# Mutating an antibody against a phage head-tail connector protein

The target is a phage head-tail connector protein from an uncultured Bifidobacterium species.

Target sequence: MASDSILLSIKSMLGIDADMNAFDFEIIQHVNAAFTTIHQLGVGPIEGFSITNENDDWSDFSSDPRLVNLARSYIYKKVRLAFDPPTNSFLNTSIENQIKEDEFRLNMYGEGAFDG

Starting antibody Fv, with heavy (H:) and light (L:) chains each numbered sequentially: VH: QVQLPESGPRLVKPSETLSLTCSVSGESINRRFTSWTWIRQHPGKGLEWIGNIYTAENTRYSPSLKTRLTISIDTSKNQFYLRLNSATAADTAVYYCARIQFERIDGRLTSPSLDVWGQGTTVTVSS VL: DIVMTQSPLSLPVTPGEPASISCRSSQSVLHSDGEFHQDWYLQKPGQSPQLLIYLASKRASGVPDRFSGSGSGTYFTLKISRVEAEDVGVYYCMQSLHSTYTFGQGTKVEIK

In silico complex, binder last:
Amino acid sequence: MASDSILLSIKSMLGIDADMNAFDFEIIQHVNAAFTTIHQLGVGPIEGFSITNENDDWSDFSSDPRLVNLARSYIYKKVRLAFDPPTNSFLNTSIENQIKEDEFRLNMYGEGAFDG
Amino acid sequence: QVQLPESGPRLVKPSETLSLTCSVSGESINRRFTSWTWIRQHPGKGLEWIGNIYTAENTRYSPSLKTRLTISIDTSKNQFYLRLNSATAADTAVYYCARIQFERIDGRLTSPSLDVWGQGTTVTVSS
Amino acid sequence: DIVMTQSPLSLPVTPGEPASISCRSSQSVLHSDGEFHQDWYLQKPGQSPQLLIYLASKRASGVPDRFSGSGSGTYFTLKISRVEAEDVGVYYCMQSLHSTYTFGQGTKVEIK
């Protein structure tokens, strides 16, 4: 399975290049808070999941690309609101609504709705 | 207008701890896409980077000072601090605090620069 | 660690004439954003350093246009097209790649 960095993919979505590491510590804290929520929704490894650095890959979290896609989008939105929220209140509300929808879908995944 | 006055004892005895305060005025120390640094300048010498502190309280230290160095932040007082243990005469310098400013260019976060400096405070390590 | 090496270390100048200072880094300071993370600072006598040039070539706010920066990779130049008496002081190059900072040794510019 090809390596695909969780930290670097979230940084790219935030507009932060891979070798701009000034905010990595803070971003990792927010990513891990989002993984805690994912775990509380019954999704991912039984003991929970967290990252430490750029070498922690999506394949370490899950081999299911449907879950990886959902988690990546959800984690980005959670990190965006915590780390660099938009100044536009309509965009903030839109992201918050999308987060609620993602959490619903994650909960459905955890209950087996996606596995068939 | 942002100002960064440094304060602390001007004379430190050898083996004691050098302690300085940088007070941030004119903006919040938590302002997004900034961070804070200490720089020093030995008599008749050039600038030497000491270390940085970020809003999540993580730090980066110069390797030559790392074992003796602590930089900390108190957001409620809008201040950040330098502690350098086991001071020697080699630590005699003018100490500056400075703001590290990151900019977005075309939506990408780019190069930090030291865009605001304190006036500097002279610390002498002597018996 | 990226080492920044300036040349010359002492530069006597005559007002009205051009001046040039070079800086070499021990490795490339090119960031993935496509920019060179290299700055120039001036410390006038008795003052704190001030930012002159950032990203190798961009002038900081309030810096006169007689100051220009250029370079790429590992070699950078600060030019003063016509030196004025107020330009005396020590010029430092600096790199900021990877959120660490290394300064060159400084170039002392003074009226001869």
């Amino acid at each position: 399975m090809a390596s695909d960095s969780i930290l670097l993919s979230i940084k790219s979505m935030l507009g932060i290049d891979a070798d701009m590491n000034a905010f990595d510590f803070e971003i990792i804290q927010h990513v891990n808070a989002a993984f805690t929520t994912i775990h509380q929704l019954g999704v991912g490894p039984i003991e929970g999941f967290s990252i430490t650095n750029e070498n922690d890959d999506w394949s370490d979290f899950s081999s299911d690309p449907r879950l990886v896609n959902l988690a990546r989008s959800y984690i980005y939105k959670k990190v965006r609101l915590a780390f660099d929220p938009p100044t536009n209140s309509f965009l903030n509300t839109s992201i918050e609504n999308q987060i609620k929808e993602d959490e619903f879908r994650l909960n459905m995944y955890g209950e087996g709705a996606f596995d068939g | 207008q942002v100002q960064l006055p440094e304060s602390g004892p001007r004379l430190v005895k050898p083996s004691e701890t050098l302690s300085l305060t940088c007070s941030v005025s004119g903006e919040s120390i938590n302002r997004r896409f900034t961070s804070w640094t200490w720089i020093r300048q030995h008599p008749g010498k050039g600038l030497e980077w000491i270390g940085n502190i970020y809003t999540a309280e993580n730090t980066r230290y110069s390797p030559s000072l790392k074992t003796r160095l602590t930089i900390s932040i108190d957001t409620s007082k809008n201040q950040f601090y330098l502690r350098l243990n086991s001071a020697t005469a080699a630590d005699t310098a003018v100490y500056y605090c400075a703001r590290i400013q990151f900019e977005r260019i075309d939506g990408r976060l780019t190069s930090p620069s030291l865009d605001v400096w304190g006036q500097g405070t002279t610390v002498t390590v002597s018996s | 660690d990226i080492v920044m090496t300036q040349s010359p270390l002492s530069l006597p100048v005559t007002p009205g004439e051009p001046a040039s200072i070079s800086c070499r880094s021990s490795q490339s300071v090119l960031h993935s954003d496509g920019e060179f993370h290299q700055d120039w600072y001036l410390q006038k006598p008795g003052q704190s350093p001030q930012l002159l040039i950032y990203l190798a070539s961009k002038r900081a706010s309030g810096v006169p246009d007689r100051f220009s920066g250029s370079g790429s990779g590992t070699y950078f130049t600060l030019k003063i097209s016509r030196v004025e008496a107020e330009d005396v002081g020590v010029y430092y190059c600096m790199q900021s790649l990877h959120s660490t900072y290394t300064f060159g040794q400084g170039t002392k510019v003074e009226i001869k």

All structures and binding outcomes here were computed, not measured.

## 1. H:Gly107 and L:Ser32

H:glycine 107 to valine was paired with L:serine 32 to lysine. The glycine, in CDR-H3, grazed target Gly15; the serine, in CDR-L1, hydrogen-bonded to target Asp19.

The predicted loss was large. No reliable pose emerged, leaving the cause unclear, though either larger side chain may have crowded the site.

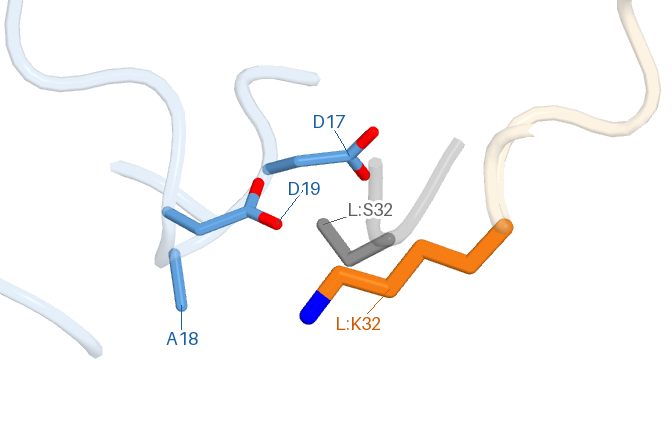
L:serine 32 to lysine near target Asp17 and Asp19, with the old side chain gray, the new orange and target residues blue. These views use one predicted model apiece and draw its polar contacts as dashes; the text counts only contacts that most of the models share.

## 2. L:Ser32 and L:Leu97

L:serine 32 to threonine revisited the Asp19 contact, alongside L:leucine 97 to histidine at a CDR-L3 position without lasting target contact.

The modelled interface improved, making this the running best. L:Thr32 packed against target Asp19 and hydrogen-bonded to it through its own backbone, while L:His97 made no stable contact. Threonine's extra methyl may have helped, but neither mutation was tested alone.

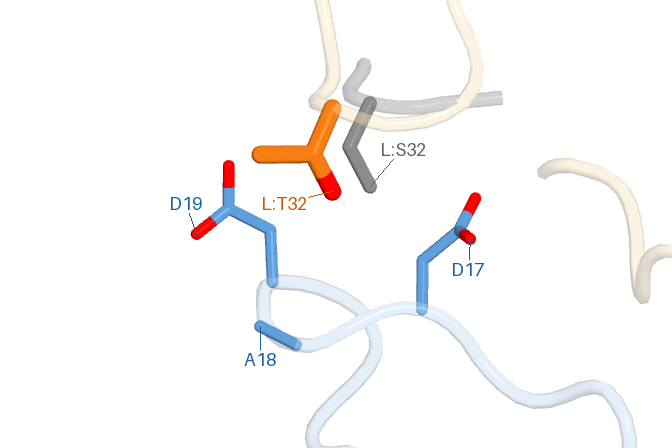
L:serine 32 to threonine beside target Asp17 and Asp19.

## 3. H:Thr110 and L:Ser99

H:threonine 110 to arginine accompanied L:serine 99 to arginine. The threonine brushed target Met20, and the serine hydrogen-bonded to target Asn21.

This variant was predicted to bind far more weakly and had no dependable pose. Long, charged side chains may not have fitted these sites.

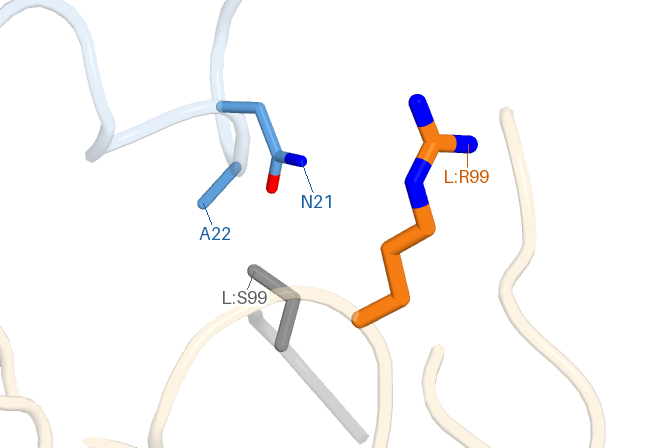
L:serine 99 to arginine, overlaid on the earlier pose, near target Asn21 and Ala22.

## 4. H:Asn58 and H:Phe102

The mutations were H:asparagine 58 to isoleucine in CDR-H2 and H:phenylalanine 102 to leucine in CDR-H3. The asparagine lay against target Phe25, the phenylalanine against target Met20, Ala22 and Phe23.

The pair was predicted to be deleterious. H:Ile58 shifted to Ala22, H:Leu102 retained only Phe23, and H:Ala56 lost its packing. Reduced coverage of this hydrophobic patch probably contributed.

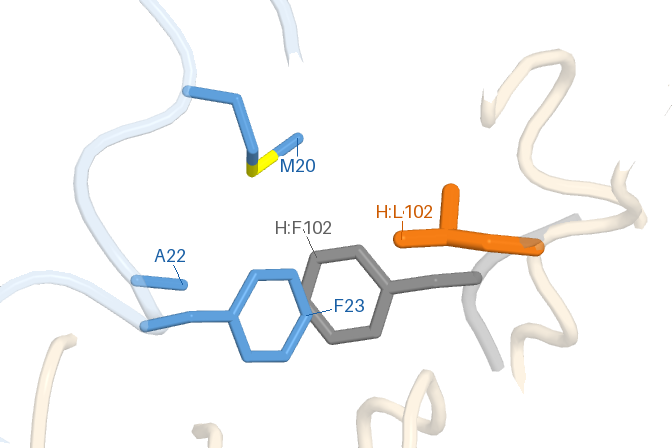
H:phenylalanine 102 to leucine near target Met20, Ala22 and Phe23.

## 5. H:Leu109 and L:His31

H:leucine 109 to tyrosine came with L:histidine 31 to tyrosine. The leucine packed on target Ile16 and Phe23 and shared a backbone hydrogen bond with Gly15. The histidine touched target Asp19 and Met20, hydrogen-bonding to the Asp19 backbone.

A large predicted loss followed. Without a trustworthy pose, neither tyrosine could be singled out.

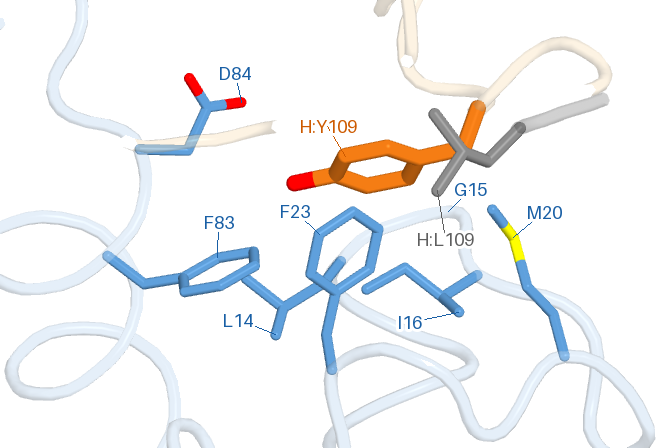
H:leucine 109 to tyrosine near target Gly15, Ile16 and Phe23.

## 6. H:Phe102 and H:Arg104

H:phenylalanine 102 to proline, at the hydrophobic patch, joined H:arginine 104 to leucine. The arginine formed a salt bridge with target Asp84 and hydrogen-bonded to the Leu14 and Gly15 backbone.

Predicted binding became much weaker, with no convincing pose. Leucine cannot supply those polar contacts, and proline may have distorted CDR-H3.

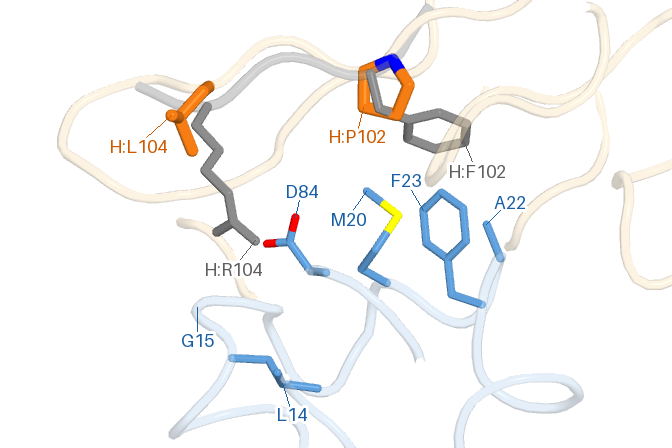
H:arginine 104 to leucine and H:phenylalanine 102 to proline, overlaid on the earlier pose, near target Gly15, Phe23 and Asp84.

## 7. H:Thr55 and H:Arg108

H:threonine 55 to arginine was combined with H:arginine 108 to isoleucine. The threonine hydrogen-bonded to target Glu26; the arginine formed a salt bridge with target Asp17.

A predicted gain made this the running best. H:Arg55 took over the Glu26 salt bridge and Phe83 backbone hydrogen bond from H:Arg32, which moved to target Asp84 and Pro85. H:Ile108 packed on target Gly15. Engaging more of that acidic surface plausibly outweighed the lost Asp17 bridge.

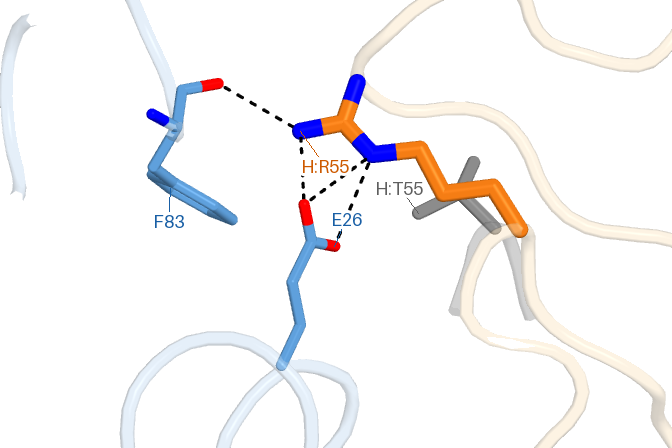
H:threonine 55 to arginine beside target Glu26 and Phe83.

## 8. H:Arg32 and L:Ser99

H:arginine 32 to tyrosine, in CDR-H1, was tried with L:serine 99 to threonine. The arginine paired with target Asp84 and hydrogen-bonded to the Pro85 backbone; the serine bonded to target Asn21.

The modelled interface deteriorated. H:Tyr32 merely packed on Phe83 and Pro85, and L:Thr99 scarcely reached Asn21. Either loss of polar contact could have been responsible.

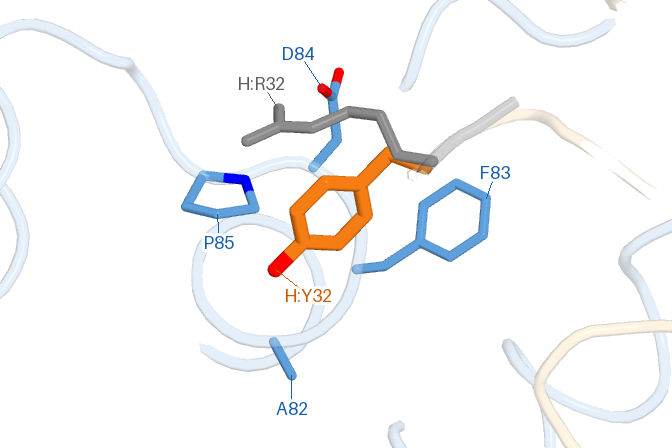
H:arginine 32 to tyrosine near target Phe83, Asp84 and Pro85.

## 9. L:Thr32 and L:Ser99

L:threonine 32 to lysine accompanied L:serine 99 to tyrosine. The threonine now hydrogen-bonded to target Asp17 and Asp19, and the serine still to Asn21.

The combination was predicted to be strongly deleterious. L:Lys32 rested on Asp17 without a salt bridge, while L:Tyr99 traded Asn21 for packing on Asp19 and Met20. Both positions seemed to favor short hydrogen-bonding residues.

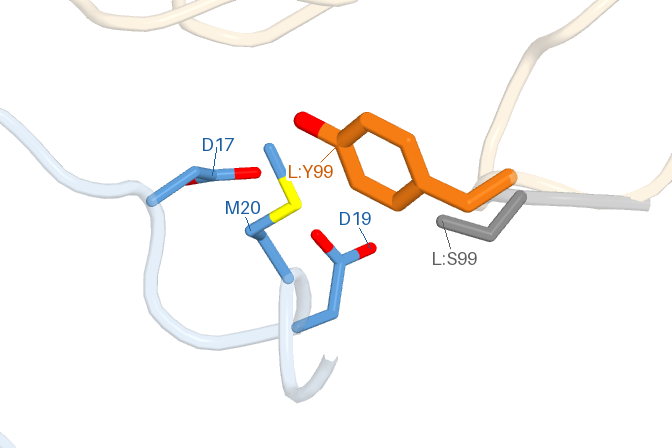
L:serine 99 to tyrosine near target Asp19 and Met20, with the old binder overlaid on the new pose.

## 10. L:His31 and L:His37

Both mutations lay in CDR-L1: L:histidine 31 to serine and L:histidine 37 to arginine. The former histidine packed on target Asp19; the latter had no persistent contact.

The variant was predicted to bind more tightly and became the running best. L:Ser31 hydrogen-bonded to target Asp17, which L:Arg37 just reached. A compact donor and nearby positive charge probably suited this acidic loop.

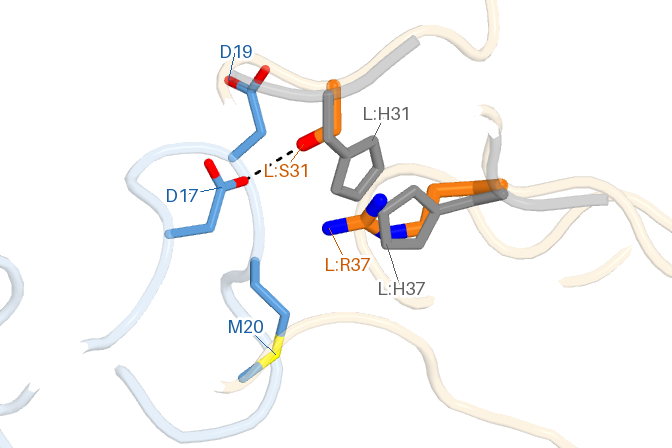
L:histidine 31 to serine and L:histidine 37 to arginine near target Asp17 and Asp19.

## 11. L:Ser31

L:serine 31 to asparagine alone altered a hydrogen-bond partner of target Asp17.

The change was predicted to be neutral, so serine stayed. L:Asn31 kept the bond and packed on target Asp19, while neighbors gained hydrogen bonds but lost packing. Either small polar residue apparently sufficed.

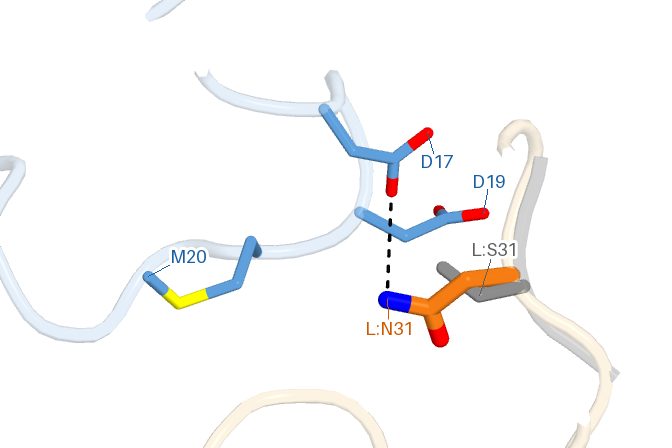
L:serine 31 to asparagine beside target Asp17 and Asp19.

## 12. H:Phe33 and H:Leu109

H:phenylalanine 33 to tryptophan joined H:leucine 109 to tryptophan. The phenylalanine touched target Phe23, Phe83 and Asp84; the leucine touched Ile16, Met20 and Phe23 and bonded to Gly15.

Predicted binding barely changed, and the running best stood. H:Trp33 added Ile16 packing and an Asp84 hydrogen bond. H:Trp109 gained a backbone bond to Asp17 but left Met20 and Phe23, and H:Arg104 lost its polar contacts. Gains and losses presumably cancelled.

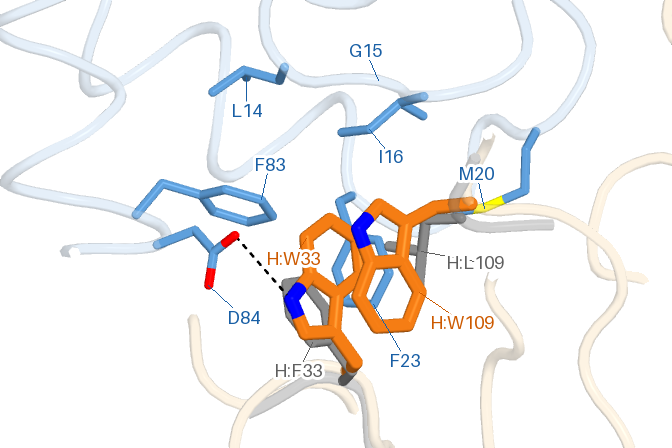
H:leucine 109 to tryptophan and H:phenylalanine 33 to tryptophan near target Ile16, Phe23 and Asp84.

## 13. H:Phe102 and L:Arg37

H:phenylalanine 102 to tyrosine, on the hydrophobic patch, came with L:arginine 37 to tyrosine, at the fringe of target Asp17.

The modelled interface deteriorated sharply. H:Tyr102 kept the same partners, and L:Tyr37 packed on target Met20, which H:Leu109 lost. These modest shifts hardly explained the drop; burying a hydroxyl or removing positive charge may have mattered.

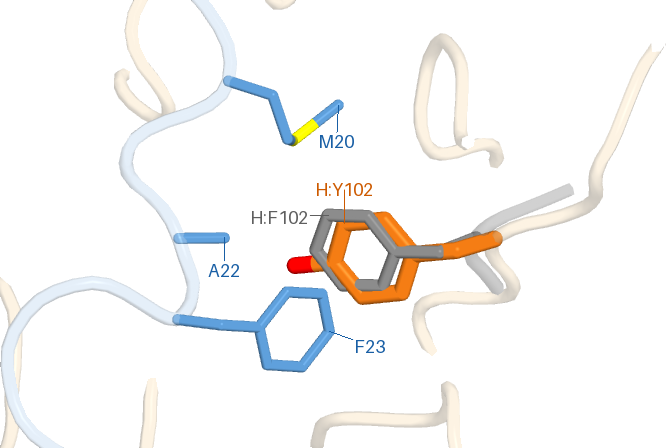
H:phenylalanine 102 to tyrosine against target Met20, Ala22 and Phe23.

## 14. L:Asp33

L:aspartate 33 to serine changed a residue whose backbone hydrogen-bonded to target Asp17 while its negative side chain sat close to that same aspartate.

The mutation was predicted to be beneficial and was kept. L:Ser33 retained the backbone bond and added a side-chain one, and H:Leu109 and H:Thr110 also bonded to Asp17. Replacing repulsion with a hydrogen bond was the likely reason.

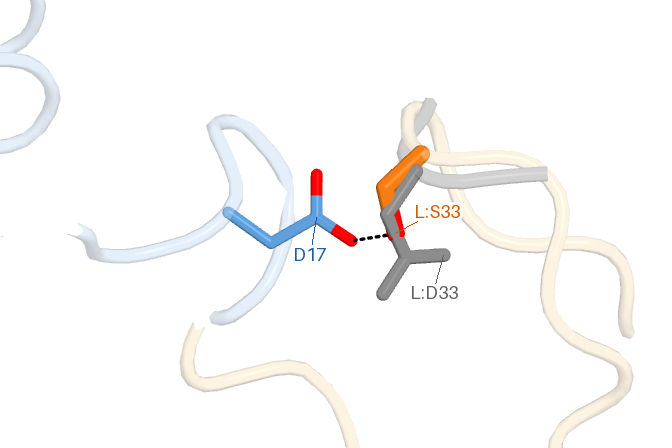
L:aspartate 33 to serine beside target Asp17.

## What the predictions favor

The overall best was variant 14, predicted to bind far more tightly than the start. It carried H:Arg55, H:Ile108, L:Ser31, L:Thr32, L:Ser33, L:Arg37 and L:His97.

Final sequence: VH: QVQLPESGPRLVKPSETLSLTCSVSGESINRRFTSWTWIRQHPGKGLEWIGNIYRAENTRYSPSLKTRLTISIDTSKNQFYLRLNSATAADTAVYYCARIQFERIDGILTSPSLDVWGQGTTVTVSS VL: DIVMTQSPLSLPVTPGEPASISCRSSQSVLSTSGEFRQDWYLQKPGQSPQLLIYLASKRASGVPDRFSGSGSGTYFTLKISRVEAEDVGVYYCMQSHHSTYTFGQGTKVEIK

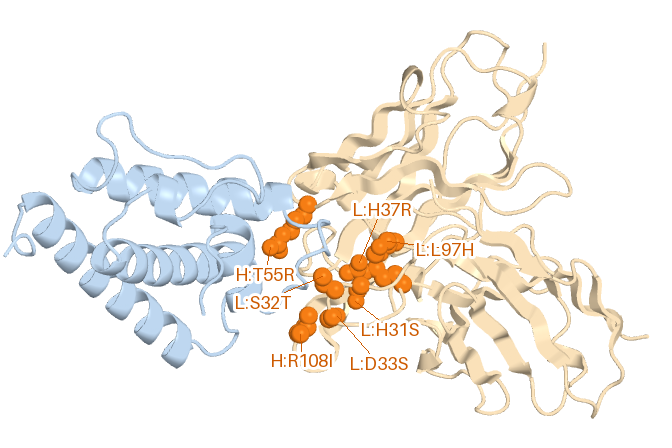
The final complex, with the target pale blue, the binder pale orange and mutated side chains as orange spheres.

Around target Asp17 and Asp19, the predictions favor small polar residues at L:31 to L:33, plus L:Arg37, which formed salt bridges with both in the final model. Target Asn21 appears best served by L:Ser99.

The target patch spanning Ile16, Met20, Ala22, Phe23 and Phe83 suits hydrophobic side chains at H:33, H:102 and H:109, particularly phenylalanine at H:102. Target Glu26 and Asp84 favor arginines at H:55, H:32 and H:104, which also reach target backbone.

The predictions argue most directly against negative charge at L:33. Less certainly, because these mutations came in pairs, they disfavor lysine at L:32, larger residues at L:99, and replacing H:Phe102, H:Arg32 or H:Arg104.